Biochemist: Which surface of 2-aminomuconate deaminase does this nanobody cover? Both chains are numbered sequentially, without an antibody numbering scheme.

The target is: MTSSNLQRELINPAGSEILYDNYHFSQGVKVGSSIWVSGQVGLNNNFQPADGIVAQTRIAFQSIESILKEAGATMADIVELTSFHIDLHGEIEAFSAVKDEYVARNYPAWTAVGVTQLAVPGLLVEIRAVAVLGSGKE

The starting binder is: EVQLVESGGGLVQPGRSLTLSCAASGFLSEMNVVGWYRQAPGKQRELVAAINKGRASYADSVKGRFTISRDNAKNSIYLQMNSLRPEDTALYYCAAMELDFPYITAYWGQGTQVTVSS

Structural biologist: It covers the target helix from E17 to Y23 and nearby loops around F47 and A119. The structures and the direction of every binding change are computed predictions, unconfirmed by measurement. Each variant is compared with the parent sequence, the best design so far.

Biochemist: What does the binder substitution S57T do?

Structural biologist: S57, in CDR2, only grazes target E17. The predicted effect is neutral, so serine stays. Threonine makes no lasting contact, which may explain why its extra methyl matters little.

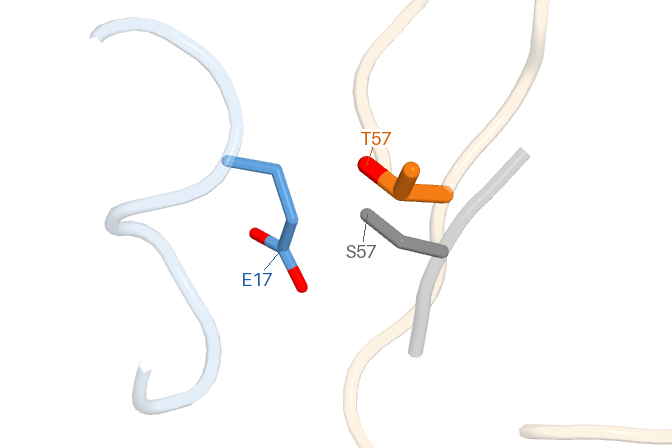
S57T beside target E17, with the old side chain gray, the new one orange and target residues blue. The close-ups each come from a single predicted structure, whose polar contacts are dashed; the text follows the consensus of the predictions, so the two can differ.

Biochemist: And Y58S/I104T?

Structural biologist: Y58 in CDR2 has no stable target contact, while I104 in CDR3 rests against target I18 and F47. The variant ranks lower and is dropped. Its placement is uncertain; a smaller, polar threonine may suit that hydrophobic patch poorly, but either substitution could be responsible.

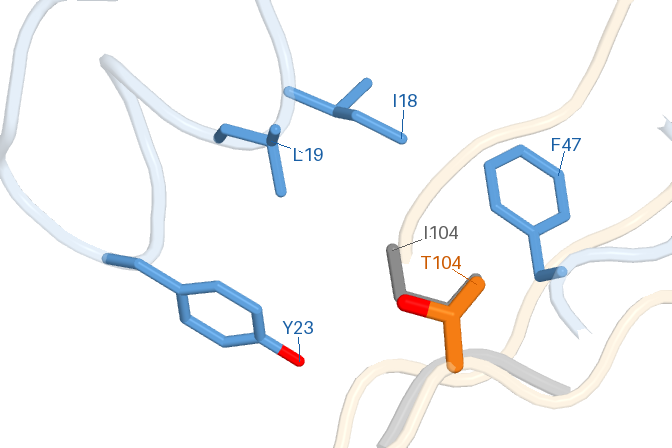
I104T with target I18, L19, Y23 and F47.

Biochemist: What about L99F/Y103R, in CDR3?

Structural biologist: L99 touches target I18, N22 and Y23; Y103 touches target V120 and P121 and makes a backbone hydrogen bond to Y23. This pair ranks higher and becomes the parent sequence. F99 lies against I18 and Y23, with a backbone hydrogen bond to the latter, while R103 finds no regular partner. An aromatic ring plausibly suits this helix face, though its contribution is not isolated.

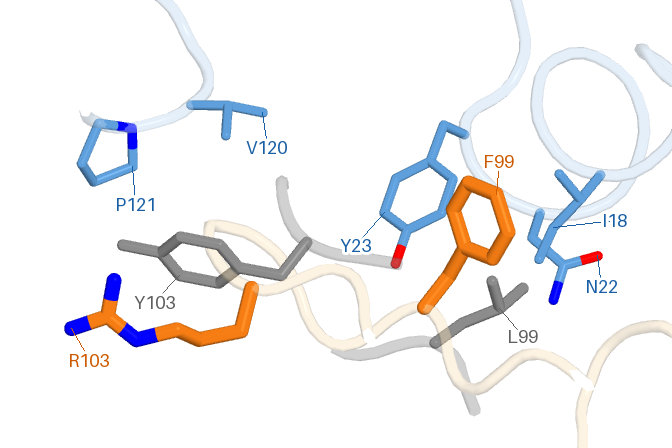
L99F/Y103R with target I18, N22, Y23, V120 and P121.

Biochemist: How does S57N/F99I/F101Y fare?

Structural biologist: S57 now touches target A14 and E17, hydrogen bonding to E17 and the G15 backbone. F99 covers target I18 and Y23, and its CDR3 neighbour F101 meets L19 and Y23. The predicted effect is negative. N57 loses the hydrogen bonds, I99 still reaches the helix but lacks a ring, and Y101 loses L19. Any of these could contribute.

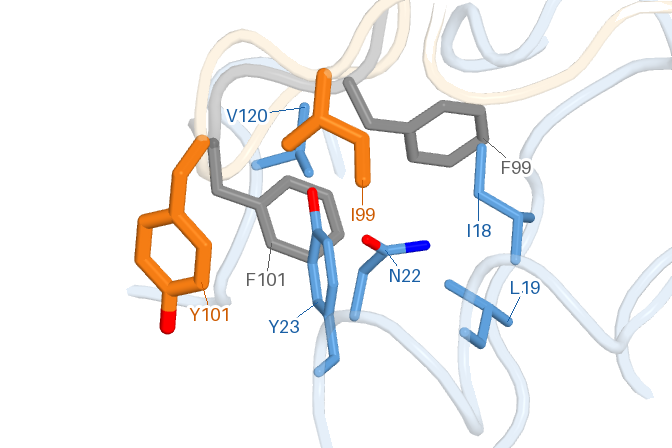
F99I/F101Y with target I18, L19, N22, Y23 and V120.

Biochemist: What happens with R55G/F101M?

Structural biologist: R55, in CDR2, leans on target E17 and forms a salt bridge with D21; F101 contacts target L19 and Y23. This variant ranks lower. Methionine keeps Y23 and trades L19 for V120, while glycine removes the salt bridge, a likely cost beside an acidic patch.

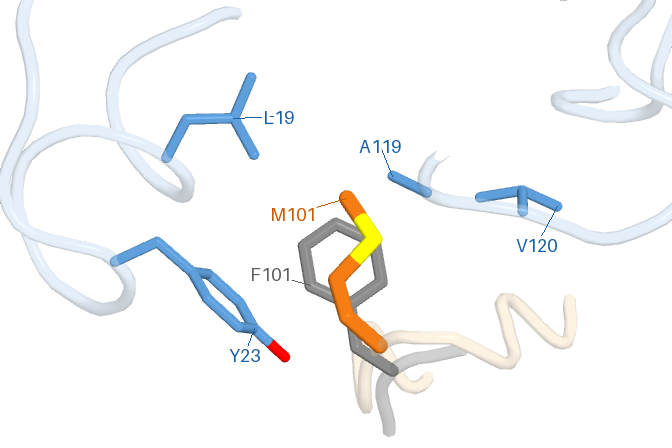
F101M with target L19, Y23, A119 and V120.

Biochemist: And N32P/F101R/P102W?

Structural biologist: N32 in CDR1 touches target I18, F101 touches L19 and Y23, and P102 in CDR3 touches P121. The predicted effect is negative. Although W102 reaches target Y23, F25 and A119, P32 loses contact and R101 offers only a backbone hydrogen bond to Y23. The lost packing may outweigh the gain.

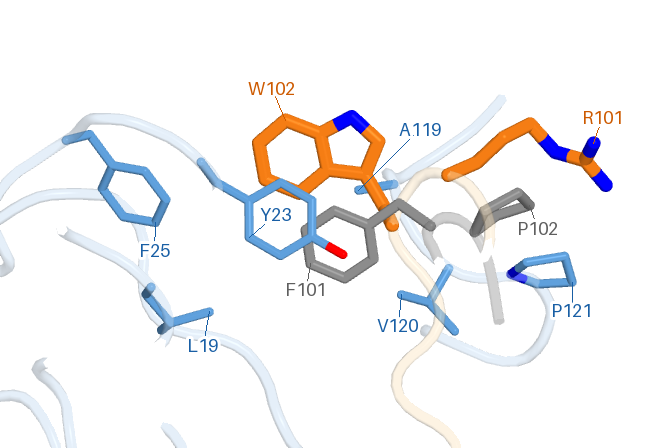
F101R/P102W with target L19, Y23, F25, A119 and P121.

Biochemist: What does N52D/D100E do?

Structural biologist: N52, in CDR2, sits against target E17 and I18 and hydrogen bonds to D21 and N22. D100, in CDR3, just brushes target Y23. The variant ranks far lower. E100 remains peripheral, whereas D52 keeps the N22 bond but puts a negative charge beside D21, making repulsion the likely cause.

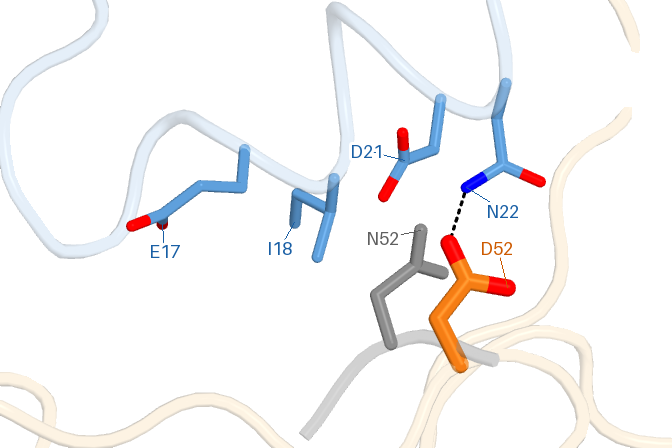
N52D with target E17, I18, D21 and N22.

Biochemist: How about S57I?

Structural biologist: The serine contacts target A14 and hydrogen bonds to G15 and E17. Replacing it has a negative predicted effect. Isoleucine only skims E17 and I18, and its side chain cannot make those bonds, which probably matters in this parent sequence.

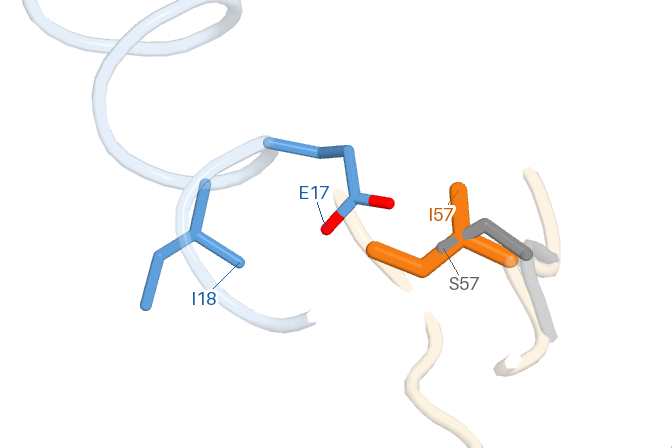
S57I with target E17 and I18, the old binder overlaid on the new pose.

Biochemist: And A106F?

Structural biologist: A106, in CDR3, lies just within reach of target N46 and F47. The predicted effect is strongly negative. No reliable binding arrangement emerges, so crowding by the large ring is only a possibility.

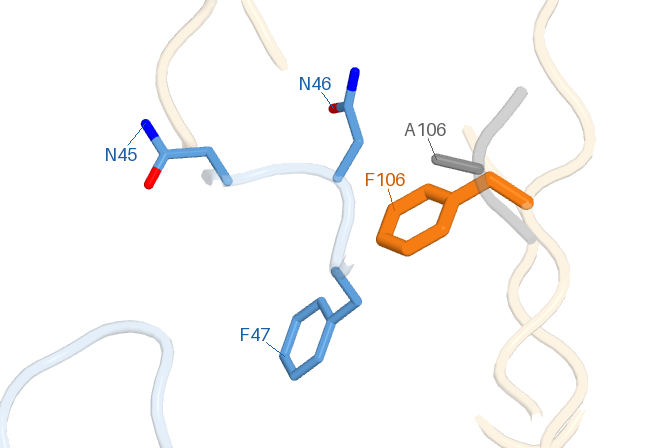
A106F with target N45, N46 and F47.

Biochemist: What comes of N52S/S57I/D100R?

Structural biologist: N52 hydrogen bonds to target D21 and N22, S57 bonds to G15 and E17, and D100 hardly reaches Y23. The combination ranks higher and is the new parent sequence. The smaller S52 keeps both bonds, I57 rests on E17, and R100 makes a backbone hydrogen bond to Y23. Exchanging an acid for a base may also suit the acidic helix. Since S57I alone ranks lower, its companions apparently offset its cost or change its fit.

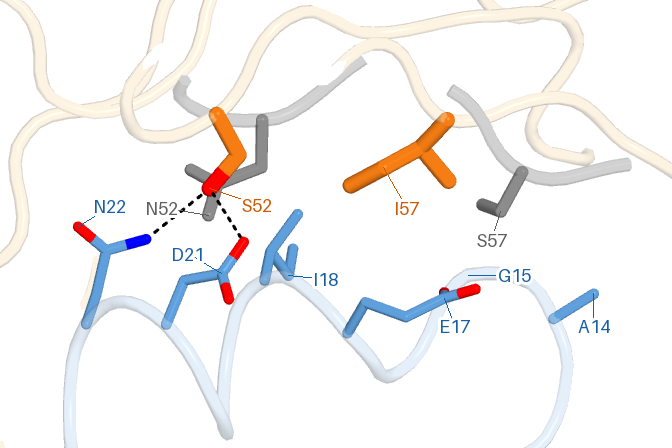
N52S/S57I with target A14, G15, E17, I18, D21 and N22.

Biochemist: And M97L?

Structural biologist: M97, in CDR3, lies against target F47. The predicted effect is positive, and leucine joins the parent sequence. It also meets F47, while binder P102 gains contact with target V120. The branched, less flexible side chain may fit better, though the contacts do not settle why.

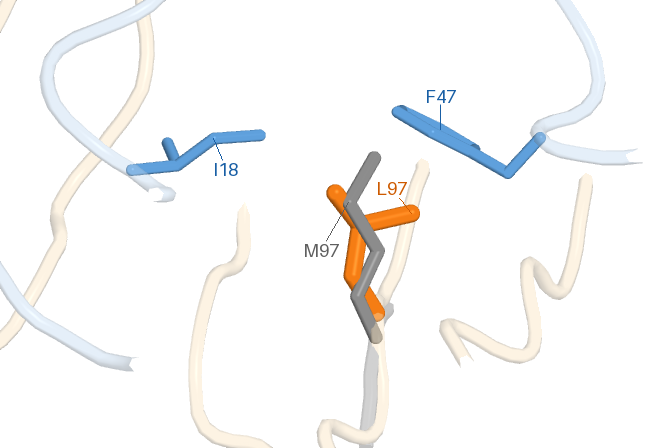
M97L with target I18 and F47.

Biochemist: What does I57N do?

Structural biologist: I57 rests on target E17. With asparagine there, the variant ranks lower. N57 still touches E17, but binder R55 no longer does, so isoleucine may help support the neighbouring packing in this background.

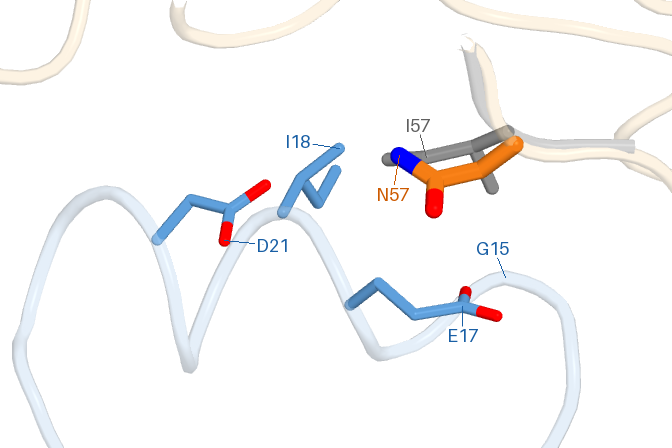
I57N with target G15, E17, I18 and D21.

Biochemist: How does F99G fare?

Structural biologist: F99 now spans target I18, N22 and Y23. The variant ranks far lower and cannot be placed reliably. Glycine presumably leaves a gap over the helix and loosens CDR3.

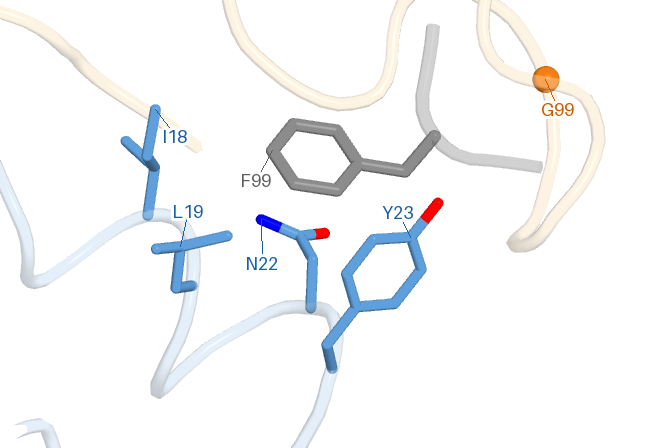
F99G with target I18, L19, N22 and Y23, the variant overlaid on the earlier design's pose.

Biochemist: And S52F?

Structural biologist: S52 hydrogen bonds to target D21 and N22. Here the predicted effect is strongly negative. The bound geometry is uncertain, but phenylalanine lacks the hydroxyl and is probably too bulky for this polar spot.

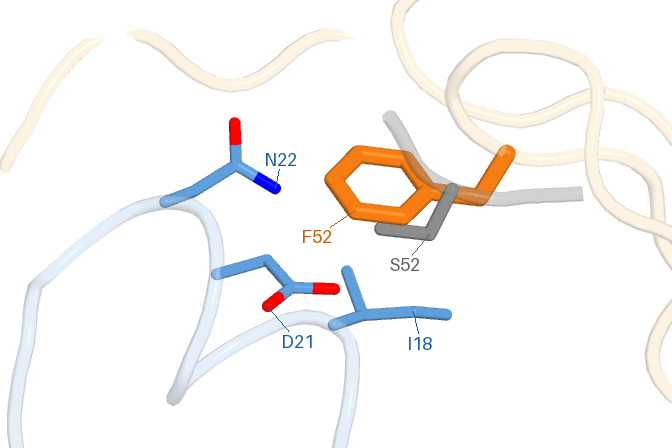
S52F with target I18, D21 and N22.

Biochemist: What about K53Y/R55Q/F101R?

Structural biologist: In CDR2, K53 touches target D21, while R55 touches E17 and pairs with D21's charge. F101 lies against target Y23 and bonds to it through the backbone. This variant ranks far lower. R101 preserves both Y23 interactions, but Y53 and Q55 disengage, suggesting that losing the positive charges beside the acids is costly.

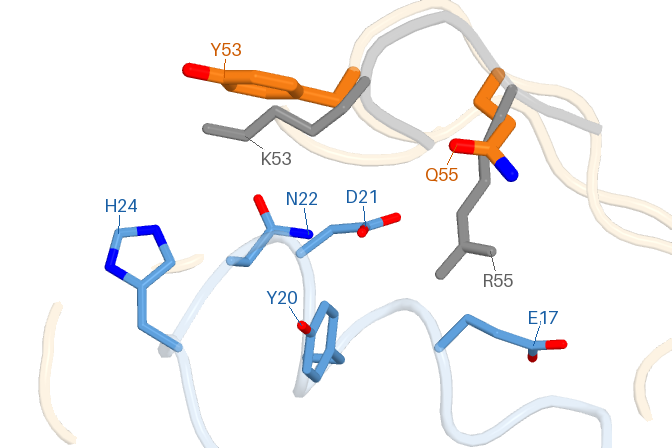
K53Y/R55Q with target E17, Y20, D21, N22 and H24.

Biochemist: What happens with F101L/R103K?

Structural biologist: Both original residues make backbone hydrogen bonds to target Y23, which F101 also presses against. The predicted effect is large and negative. L101 still touches Y23 and K103 scarcely does, but both bonds vanish, along with that from binder R100. Binder P102 also leaves target A119 and V120. These seemingly conservative substitutions may shift the whole loop.

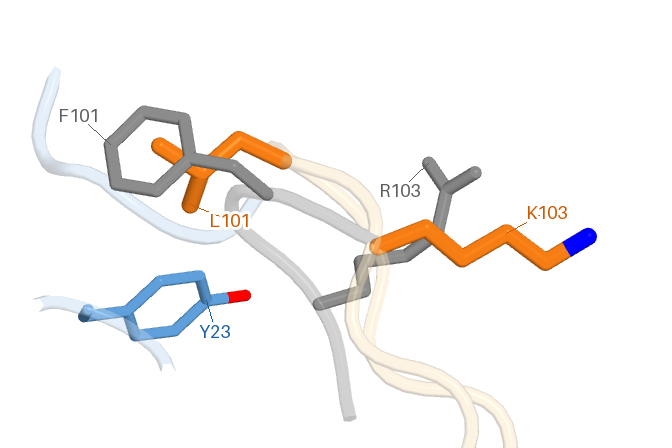
F101L/R103K with target Y23.

Biochemist: And Y58W/F101L?

Structural biologist: Y58 grazes target A14, and F101 has its packing and backbone bond with target Y23. The pair ranks far lower. W58 remains marginal, L101 touches Y23 without the bond, and binder P102 and R103 lose the same contacts as before. That recurrence points toward F101L, although no variant isolates it.

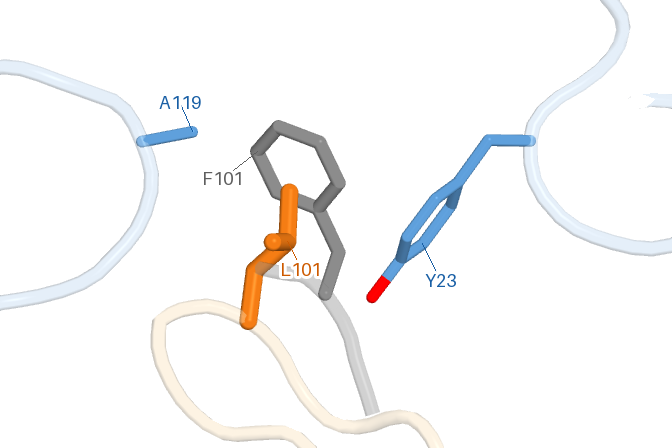
F101L with target Y23 and A119.

Biochemist: Which design is best overall?

Structural biologist: The one carrying N52S/S57I/M97L/L99F/D100R/Y103R. It ranks far higher than the start, and its interface is predicted with confidence.

Its sequence is: EVQLVESGGGLVQPGRSLTLSCAASGFLSEMNVVGWYRQAPGKQRELVAAISKGRAIYADSVKGRFTISRDNAKNSIYLQMNSLRPEDTALYYCAALEFRFPRITAYWGQGTQVTVSS

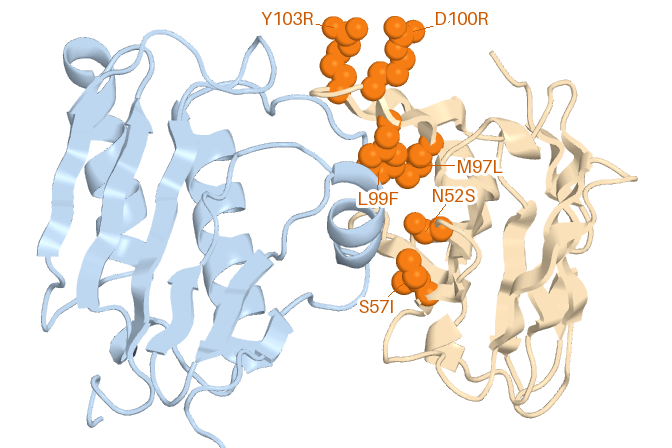
The final complex, with the target pale blue, the binder pale orange and side chains differing from the start as orange spheres.

Biochemist: So what does this target want from a binder?

Structural biologist: The predictions favor hydrophobic CDR3 side chains over target I18, Y23 and F47: phenylalanine at binder 99 and probably 101, with L97, I104 and a small A106 against F47. They also favor a loop shape that lets binder 100, 101 and 103 make backbone hydrogen bonds to target Y23, while P102 reaches target A119 and V120.

In CDR2, they favor a small hydrogen bonding residue at 52 facing target D21 and N22, and basic residues at 53 and 55 beside the acidic patch. Position 57 depends on its background: serine ranks above isoleucine earlier, while isoleucine ranks above asparagine in the best design. They argue against acid or bulk at 52, a large ring at 106, glycine at 99, and stripping positive charge from CDR2.